The target is a bacterial HPt domain-containing protein, and the binder is a 114-residue nanobody. The site is a mostly helical surface that includes the target's C-terminal end and mixes small, hydrophobic and charged side chains.

Target sequence: MTEAYRQELKSYLFSRFNLSDEQMNRMLPELLATLGRYMTNLEEKLKEGDLEQLGRAGHTMKGALLNLGLSQCAEIAYQIEIKGKSGAVDADFTGMVDSMRRLIDNYLE

Starting nanobody: QVQLVESGGGLVQAEGSLRLSCLVSGDISSYTTYGWYRQAPGKQREFVARITTVDITRYADSVRGRFTISKDNSKKTLYLQMGSLQPEDTAVYYCRLGGGRSYWGQGTQVTVSS

Backbone model:
């Protein structure tokens, strides 16, 4: 993760939660590890083909992204949630999940 | 404690092949990706390949079609199969655990002669 992406996250967490730099250095790896687990689960549900479970995974992903201030990524997760839960078989879930992975890899790599 | 033990580096002629291995031990449950990076002398470390815990792969454009990342969960081993090697592939290759947190191996030297 580049320093620019790290500072973006730190700036948001400071403004929202008033965390010290030491607190953020300790907490940020845990928050990103959790996001990584949710991303892997989203990809797993896509492979399984269960749209309801994929939609639930999208919901979980959305919550984690909003807590990190990643609102644009959270919109993708929201679309996965609502289309998955409604059984929208014609939606491009592969494209949405791939877009999500590419975006969050800027923070996870 | 997490440990990464890299092996398989060495000297090889251009167009040759090598397989790198990374033996992973310890509690790695908080990591979601396994990767290979490389650093040539005087250059920044660069991404080579990554595989997720659900076997989704990604490659740098410079190695796509020539390198293959894989893992064997039963042996706790990450692999990088390198084919069609060129002198510009000469670097120290690093195993990495990732996915929000990072843990780096010590690296293994790969030298490709013309």
């Amino acid at each position: 993760m580049t320093e620019a992406y790290r500072q973006e996250l730190k700036s948001y967490l400071f403004s929202r939660f008033n965390l010290s730099d030491e607190q953020m250095n300790r907490m940020l790896p845990e928050l990103l590890a959790t996001l990584g687990r949710y991303m892997t689960n989203l990809e797993e549900k896509l492979k399984e083909g269960d749209l309801e479970q994929l939609g639930r995974a999208g919901h979980t992903m959305k919550g984690a992204l909003l807590n990190l201030g990643l609102s644009q990524c959270a919109e993708i997760a929201y679309q996965i949630e609502i289309k998955g839960k409604s059984g929208a078989v014609d939606a491009d879930f592969t494209g949405m999940v791939d877009s999500m992975r590419r975006l969050i890899d800027n923070y996870l790599e | 404690q997490v440990q990464l033990v890299e092996s398989g580096g060495g000297l090889v002629q251009a167009e040759g092949s090598l397989r790198l291995s990374c033996l992973v031990s310890g509690d790695i449950s908080s990591y979601t990706t396994y990767g290979w990076y490389r650093q040539a002398p005087g250059k920044q470390r660069e991404f080579v390949a990554r595989i997720t815990t659900v076997d989704i792969t990604r490659y740098a454009d410079s190695v796509r079609g020539r390198f293959t990342i894989s893992k064997d969960n039963s042996k706790k081993t990450l692999y990088l199969q390198m084919g069609s090697l060129q002198p510009e592939d000469t670097a120290v290759y690093y195993c990495r655990l990732g996915g929000g947190r990072s843990y780096w191996g010590q690296g293994t030297q790969v030298t490709v002669s013309s």

The site comprises target P29, E30, L32, A33, G36, R37, T40, E43, E44, R101, D105 and L108 in helices, plus the terminal E109. Numbering is sequential along each chain and follows no antibody scheme. Structures and binding effects here are model predictions, so experiments might show something different. Each candidate makes substitutions in the parent, the best nanobody so far.

The first candidate is R50E/G100S. In CDR2, binder R50 forms salt bridges with target D105 and E109 while lying near the like charge of target R101. In CDR3, G100 grazes target P29, L32, A33 and L108. The pair yields a binder predicted to grip the target less firmly than the parent. No reliable pose emerges. Facing two acidic residues with a glutamate is a plausible cause, but the serine may contribute too.

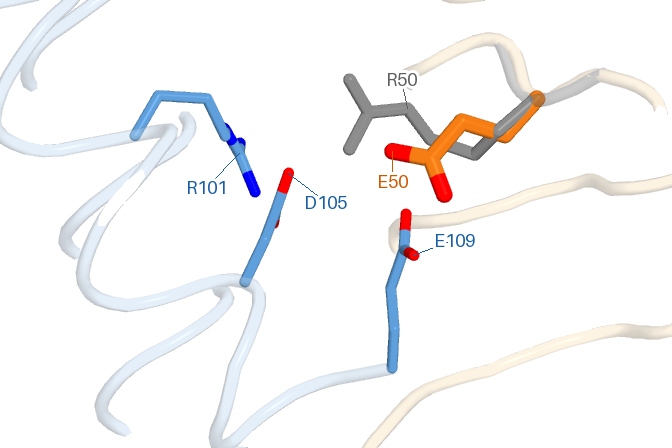
R50E laid onto the parent's pose near target R101, D105 and E109, with the old side chain gray, the new one orange and target residues blue. Throughout, dashed lines are the polar contacts of just the one model drawn; the discussion ignores those that don't recur across predictions.

G100T puts a branched side chain on the CDR3 glycine that skims target P29, L32, A33 and L108. The change is predicted to hurt binding, and the binder's placement becomes uncertain. Glycine may be needed to let the loop lie close to the helices, or to adopt a backbone shape that other residues resist.

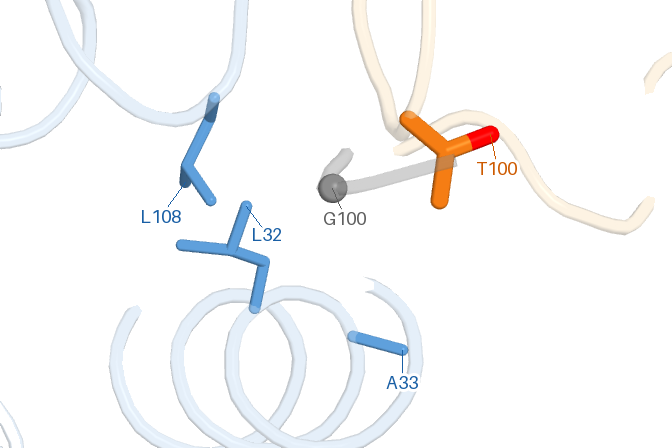
G100T beside target L32, A33 and L108.

R96E reverses the charge of a CDR3 arginine in marginal contact with target L108 and E109. Should it be adopted, the target is expected to be held more weakly. The new contacts cannot be assigned with confidence, but a glutamate near the acidic end of the target could turn attraction into repulsion.

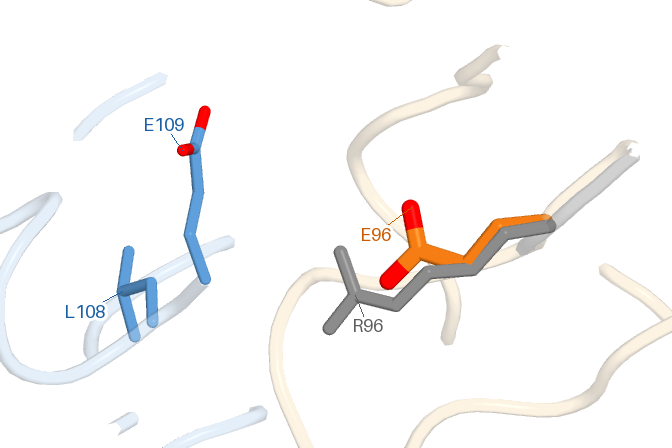
R96E laid onto the parent's pose, with target L108 and E109.

T53S removes a methyl group from a CDR2 threonine that just reaches target T40. In a word, the prediction is worse. The candidate has no dependable pose, and so faint an original contact does not explain the loss. The starting design remains the parent.

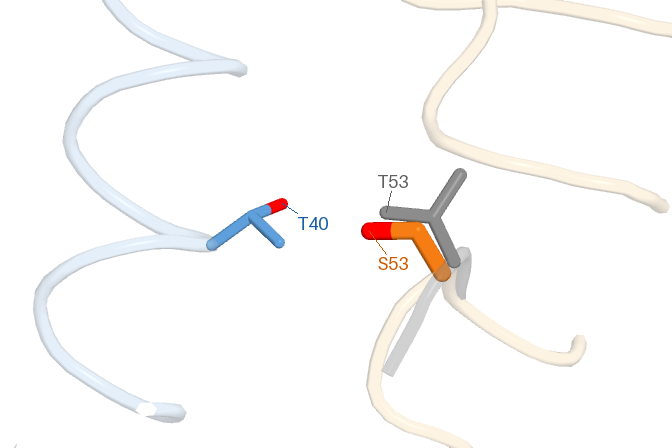
T53S laid onto the parent's pose, next to target T40.

R101Y replaces the binder's CDR3 arginine that rests on target P29 and forms a salt bridge with target E30. As for binding, the candidate is predicted to hold the target more tightly. The tyrosine lies against target P29, E30 and A33, and elsewhere binder T33 gains packing and a hydrogen bond with target E109. A broad ring probably covers this patch of helix better than a flexible arginine, enough to outweigh the lost salt bridge. This candidate becomes the parent.

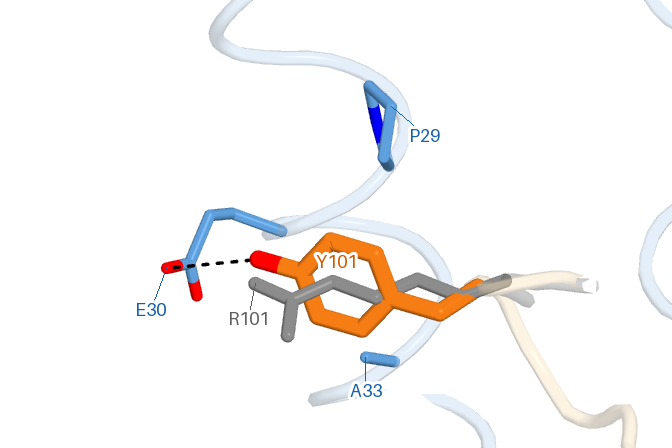
R101Y with target P29, E30 and A33.

I56L moves the branch point of a CDR2 side chain that leans on target E43. With it, the binder is expected to bind less avidly. Leucine still meets target E43, and binder Y37 gains a hydrogen bond to target E109, but packing is lost between binder T33 and target E109 and between binder R58 and target D105. The altered shape may reseat the binder at the expense of those contacts.

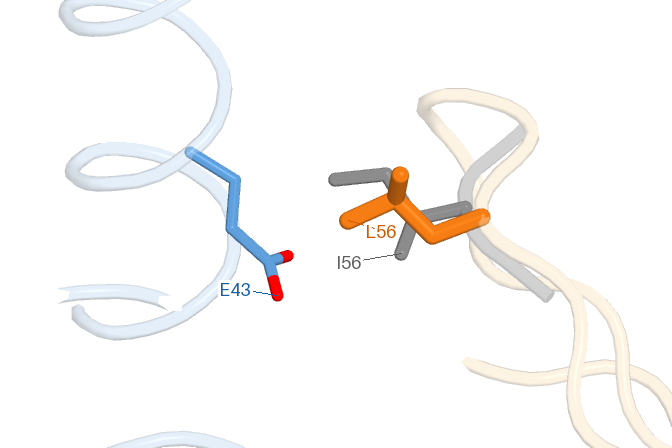
I56L beside target E43.

R58N shortens and neutralizes the CDR2 arginine that lies against target D105 and forms a salt bridge with it. This yields a binder predicted to grip far less firmly than the parent, with no trustworthy pose. Asparagine has neither the reach nor the charge of arginine, which suggests that pairing with this acidic patch helps anchor the nanobody.

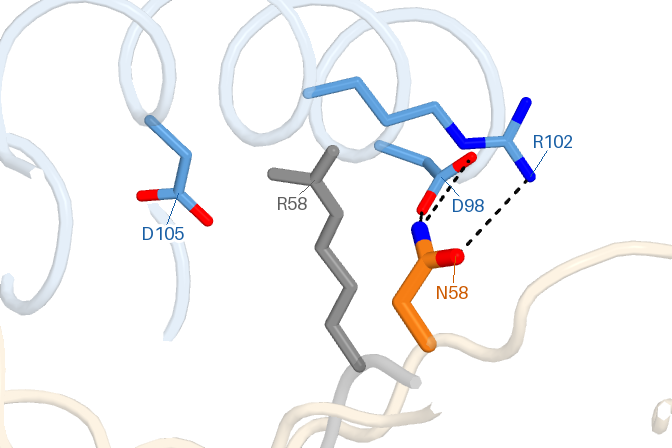
R58N with target D98, R102 and D105.

R96F/G100A alters two CDR3 residues. In the current parent, R96 forms a salt bridge with target E109 and sits near the like-charged target R6, while G100 brushes target R6, P29, L32, A33 and L108. The change hurts predicted binding badly and leaves the pose unresolved. Losing the salt bridge and crowding the glycine position are both plausible causes, and this candidate cannot separate them.

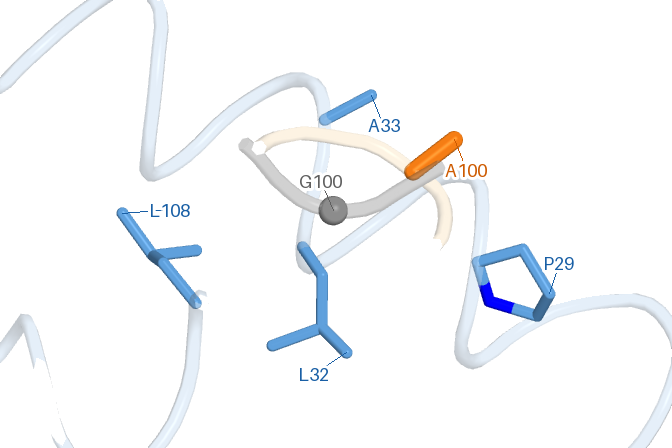
G100A with target P29, L32, A33 and L108.

T32N/G99V changes a CDR1 threonine seated on target G36 and R37, along with a CDR3 glycine in light contact with target L32, A33, L108 and E109. Should the pair be adopted, the target is expected to be held far more weakly. No convincing complex is modelled. Valine may be too bulky where the loop passes the helices, although the asparagine could share the blame.

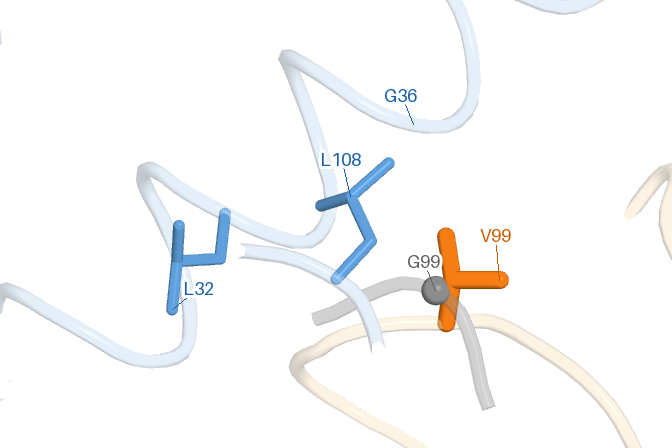
G99V with target L32, G36 and L108.

S30N/V54T spans CDR1 and CDR2. Binder S30 only grazes target A33, while V54 rests on target T40 and makes a backbone hydrogen bond to target K47. Summed up in a word, the computed result is better. N30 stays peripheral, brushing target A33 and R37. T54 keeps the valine's contacts and adds packing and a hydrogen bond with target E43. Elsewhere, binder R58 gives up its packing on target D105 and gains packing and a salt bridge with target E109, which binder T33 releases. Threonine offers a hydroxyl on a valine-like shape, a likely advantage beside a glutamate, though neither substitution is tested alone. Both pass into the new parent.

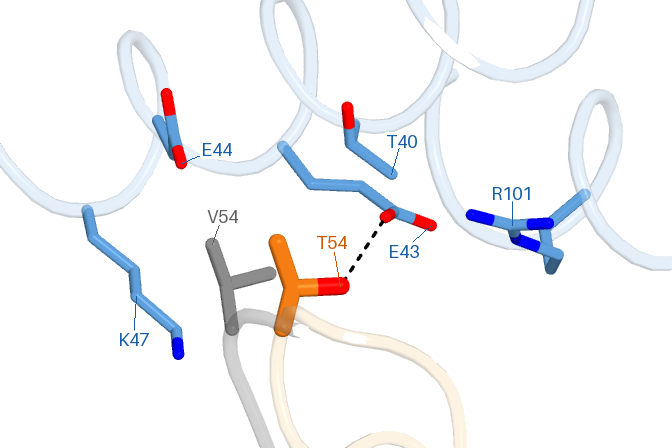
V54T with target T40, E43, E44, K47 and R101.

G99S adds a small polar side chain to the CDR3 glycine that skims target L32, A33 and L108. On this parent, it is predicted to make binding far looser, and the binder cannot be placed reliably. That even serine costs so much suggests a need for glycine's minimal size or its backbone freedom.

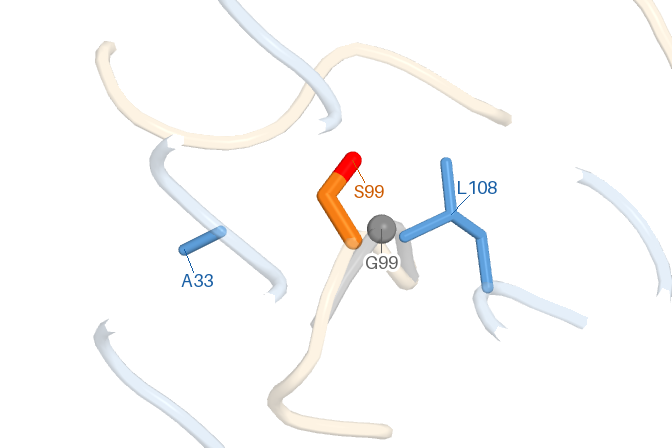
G99S beside target A33 and L108.

R50Y puts an aromatic ring in place of the CDR2 arginine that forms salt bridges with target D105 and E109. With it, the binder is expected to bind far less avidly. Tyrosine lies against both acidic residues and hydrogen-bonds to target D105, but the pose shifts. Binder T32 comes off target G36, and binder T54 loses its packing and hydrogen bond with target E43. Neutral contacts apparently cannot stand in for the positive charge here.

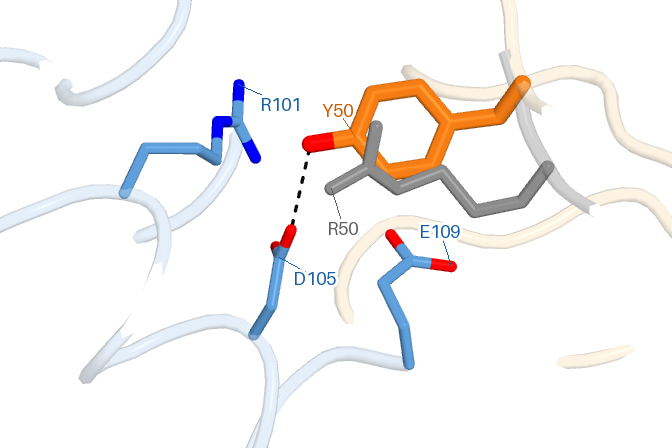
R50Y with target R101, D105 and E109.

T32A/Y101R trims the CDR1 threonine now touching target G36, R37 and T40, and restores arginine where the CDR3 tyrosine covers target P29, E30 and A33. The resulting binder is predicted to grip far less firmly than the parent. Its pose is uncertain. Weakened packing at two points along the same helix could account for the drop, with the share of each unknown.

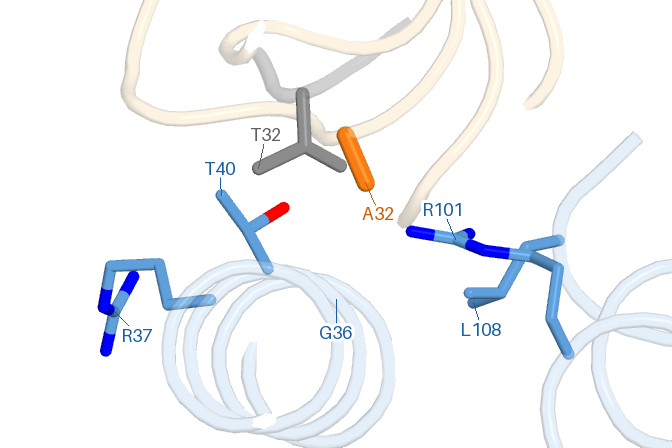
T32A with target G36, R37, T40, R101 and L108.

Y101R alone removes the binder's ring from target P29, E30 and A33. The change hurts computed binding, though less than the double substitution does. Arginine touches the same residues and regains the salt bridge with target E30, but it also comes close to the positive target R37. That repulsion may offset the salt bridge, giving another reason for a neutral ring to suit this patch.

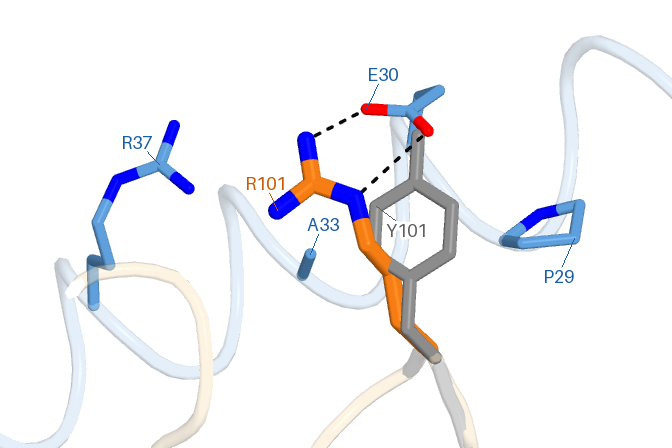
Y101R with target P29, E30, A33 and R37.

G100V places a branched hydrophobic side chain on the CDR3 glycine that lightly meets target P29, L32, A33 and L108. Should it be adopted, the predicted hold on the target is far weaker, and no credible pose remains. Nonpolar neighbors might seem to invite valine, but every candidate that replaces this glycine does worse, pointing to a limit on space or loop shape.

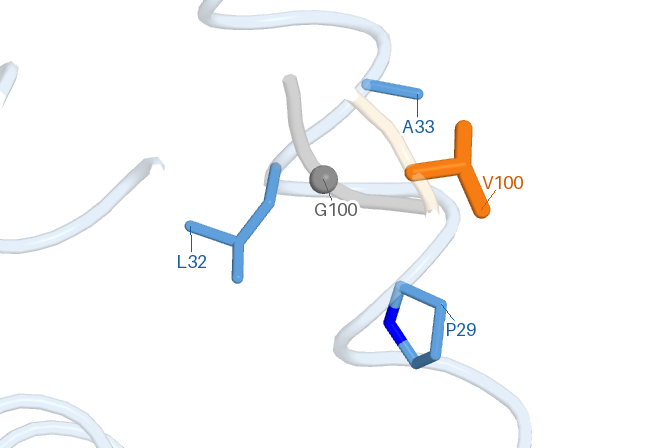
G100V beside target P29, L32 and A33.

T32S keeps the hydroxyl but drops the methyl of the CDR1 residue lying on target G36, R37 and T40. In a word, the prediction is neutral. Serine retains packing only with target G36, so the threonine's other contacts seem to add little. With the two designs about level, the parent is kept.

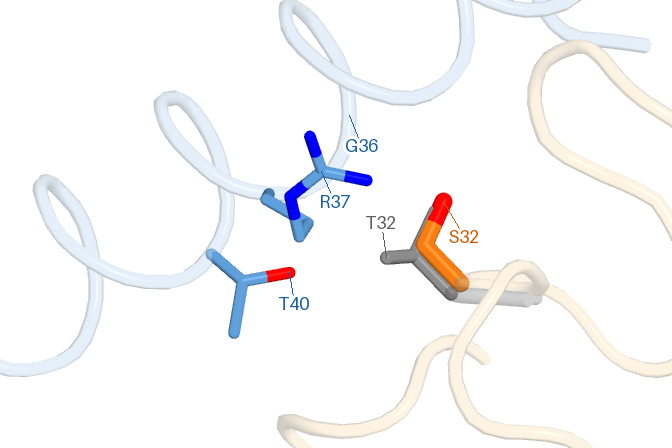
T32S with target G36, R37 and T40.

S29M/G99S combines a change at a CDR1 serine that has no lasting target contact with one at the CDR3 glycine bordering target L32, A33 and L108. For this pair, the modelled binding is far looser, and the pose is undetermined. G99S causes a large loss by itself, so it probably suffices to explain this one, and methionine brings no evident rescue.

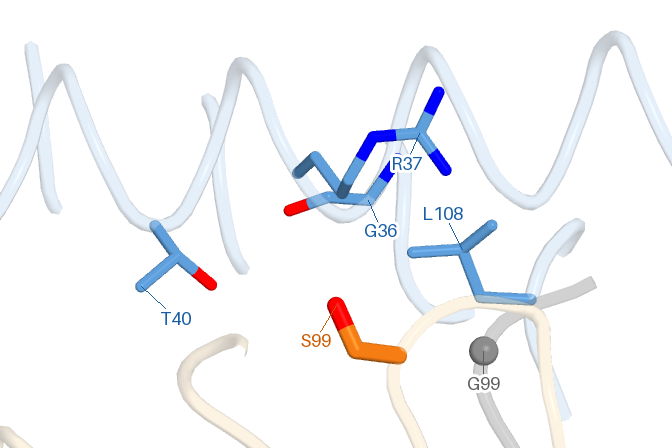
G99S with target G36, R37, T40 and L108.

R50E/T52N changes two CDR2 residues: R50, paired with target D105 and E109, and T52, which rests against target R101. With both substitutions, the binder is expected to bind far less avidly. It finds no well-defined pose. The asparagine's part is unknown, but repulsion between the new glutamate and the acidic patch would fit the other losses seen when binder R50 is replaced.

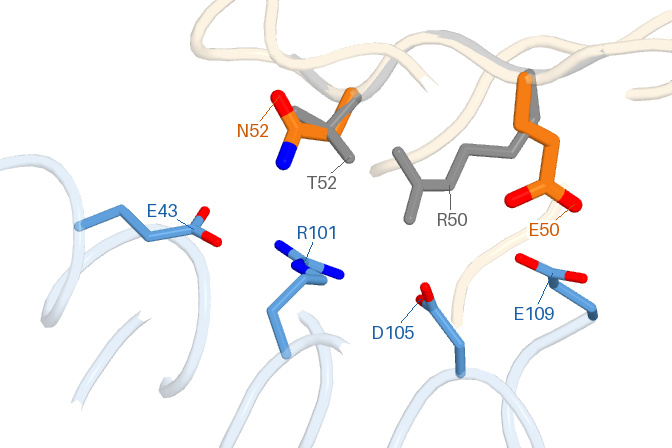
R50E/T52N laid onto the parent's pose, with target E43, R101, D105 and E109.

T33L puts a longer, nonpolar side chain at a CDR1 position that makes no consistent target contact in the parent. It yields a binder predicted to grip the target more firmly. Leucine settles against target L108 and E109. Its extra reach probably closes a gap, meeting the target's leucine and the nonpolar stem of the glutamate. The substitution is carried forward.

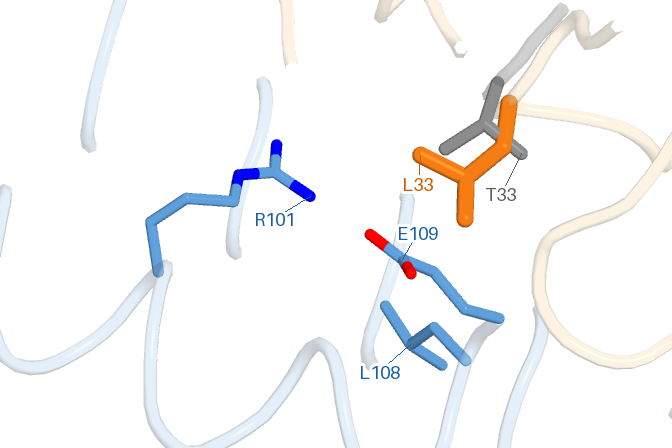
T33L with target R101, L108 and E109.

The best design overall is S30N/T33L/V54T/R101Y. It is predicted to bind far better than the starting nanobody, and its interface is modelled with confidence.

Final sequence: QVQLVESGGGLVQAEGSLRLSCLVSGDISNYTLYGWYRQAPGKQREFVARITTTDITRYADSVRGRFTISKDNSKKTLYLQMGSLQPEDTAVYYCRLGGGYSYWGQGTQVTVSS

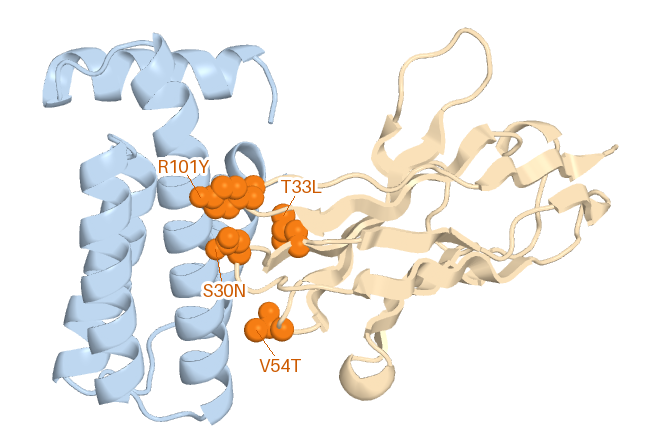
The whole final complex, with the target pale blue, the binder pale orange and the side chains that differ from the start as orange spheres.

The predictions favor a binder that meets the target's acidic end with positive charge. In the final design, binder R50 pairs with target D105 and E109, and binder R58 with target E109. Keeping binder R96 is also favored. Around these charges the target appears to want well-fitted packing: leucine at binder position 33 against target L108 and E109, tyrosine at 101 across target P29, E30 and A33 with a hydrogen bond to E30, and isoleucine in preference to leucine at 56 against target E43.

Small hydroxyl-bearing side chains suit the stretch from target G36 to E43. Threonine or serine serves at binder position 32, and in the final design binder T53 and T54 hydrogen-bond to target T40 and E43 respectively, although the benefit of T54 is seen only together with N30. Binder positions 99 and 100 are best left as glycine, with G99 ending up close enough for a backbone-to-backbone hydrogen bond with target L108. The predictions argue against adding side chains at those glycines, against neutralizing or reversing the arginines that face the acidic patch, and against trading the tyrosine for an arginine near target R37.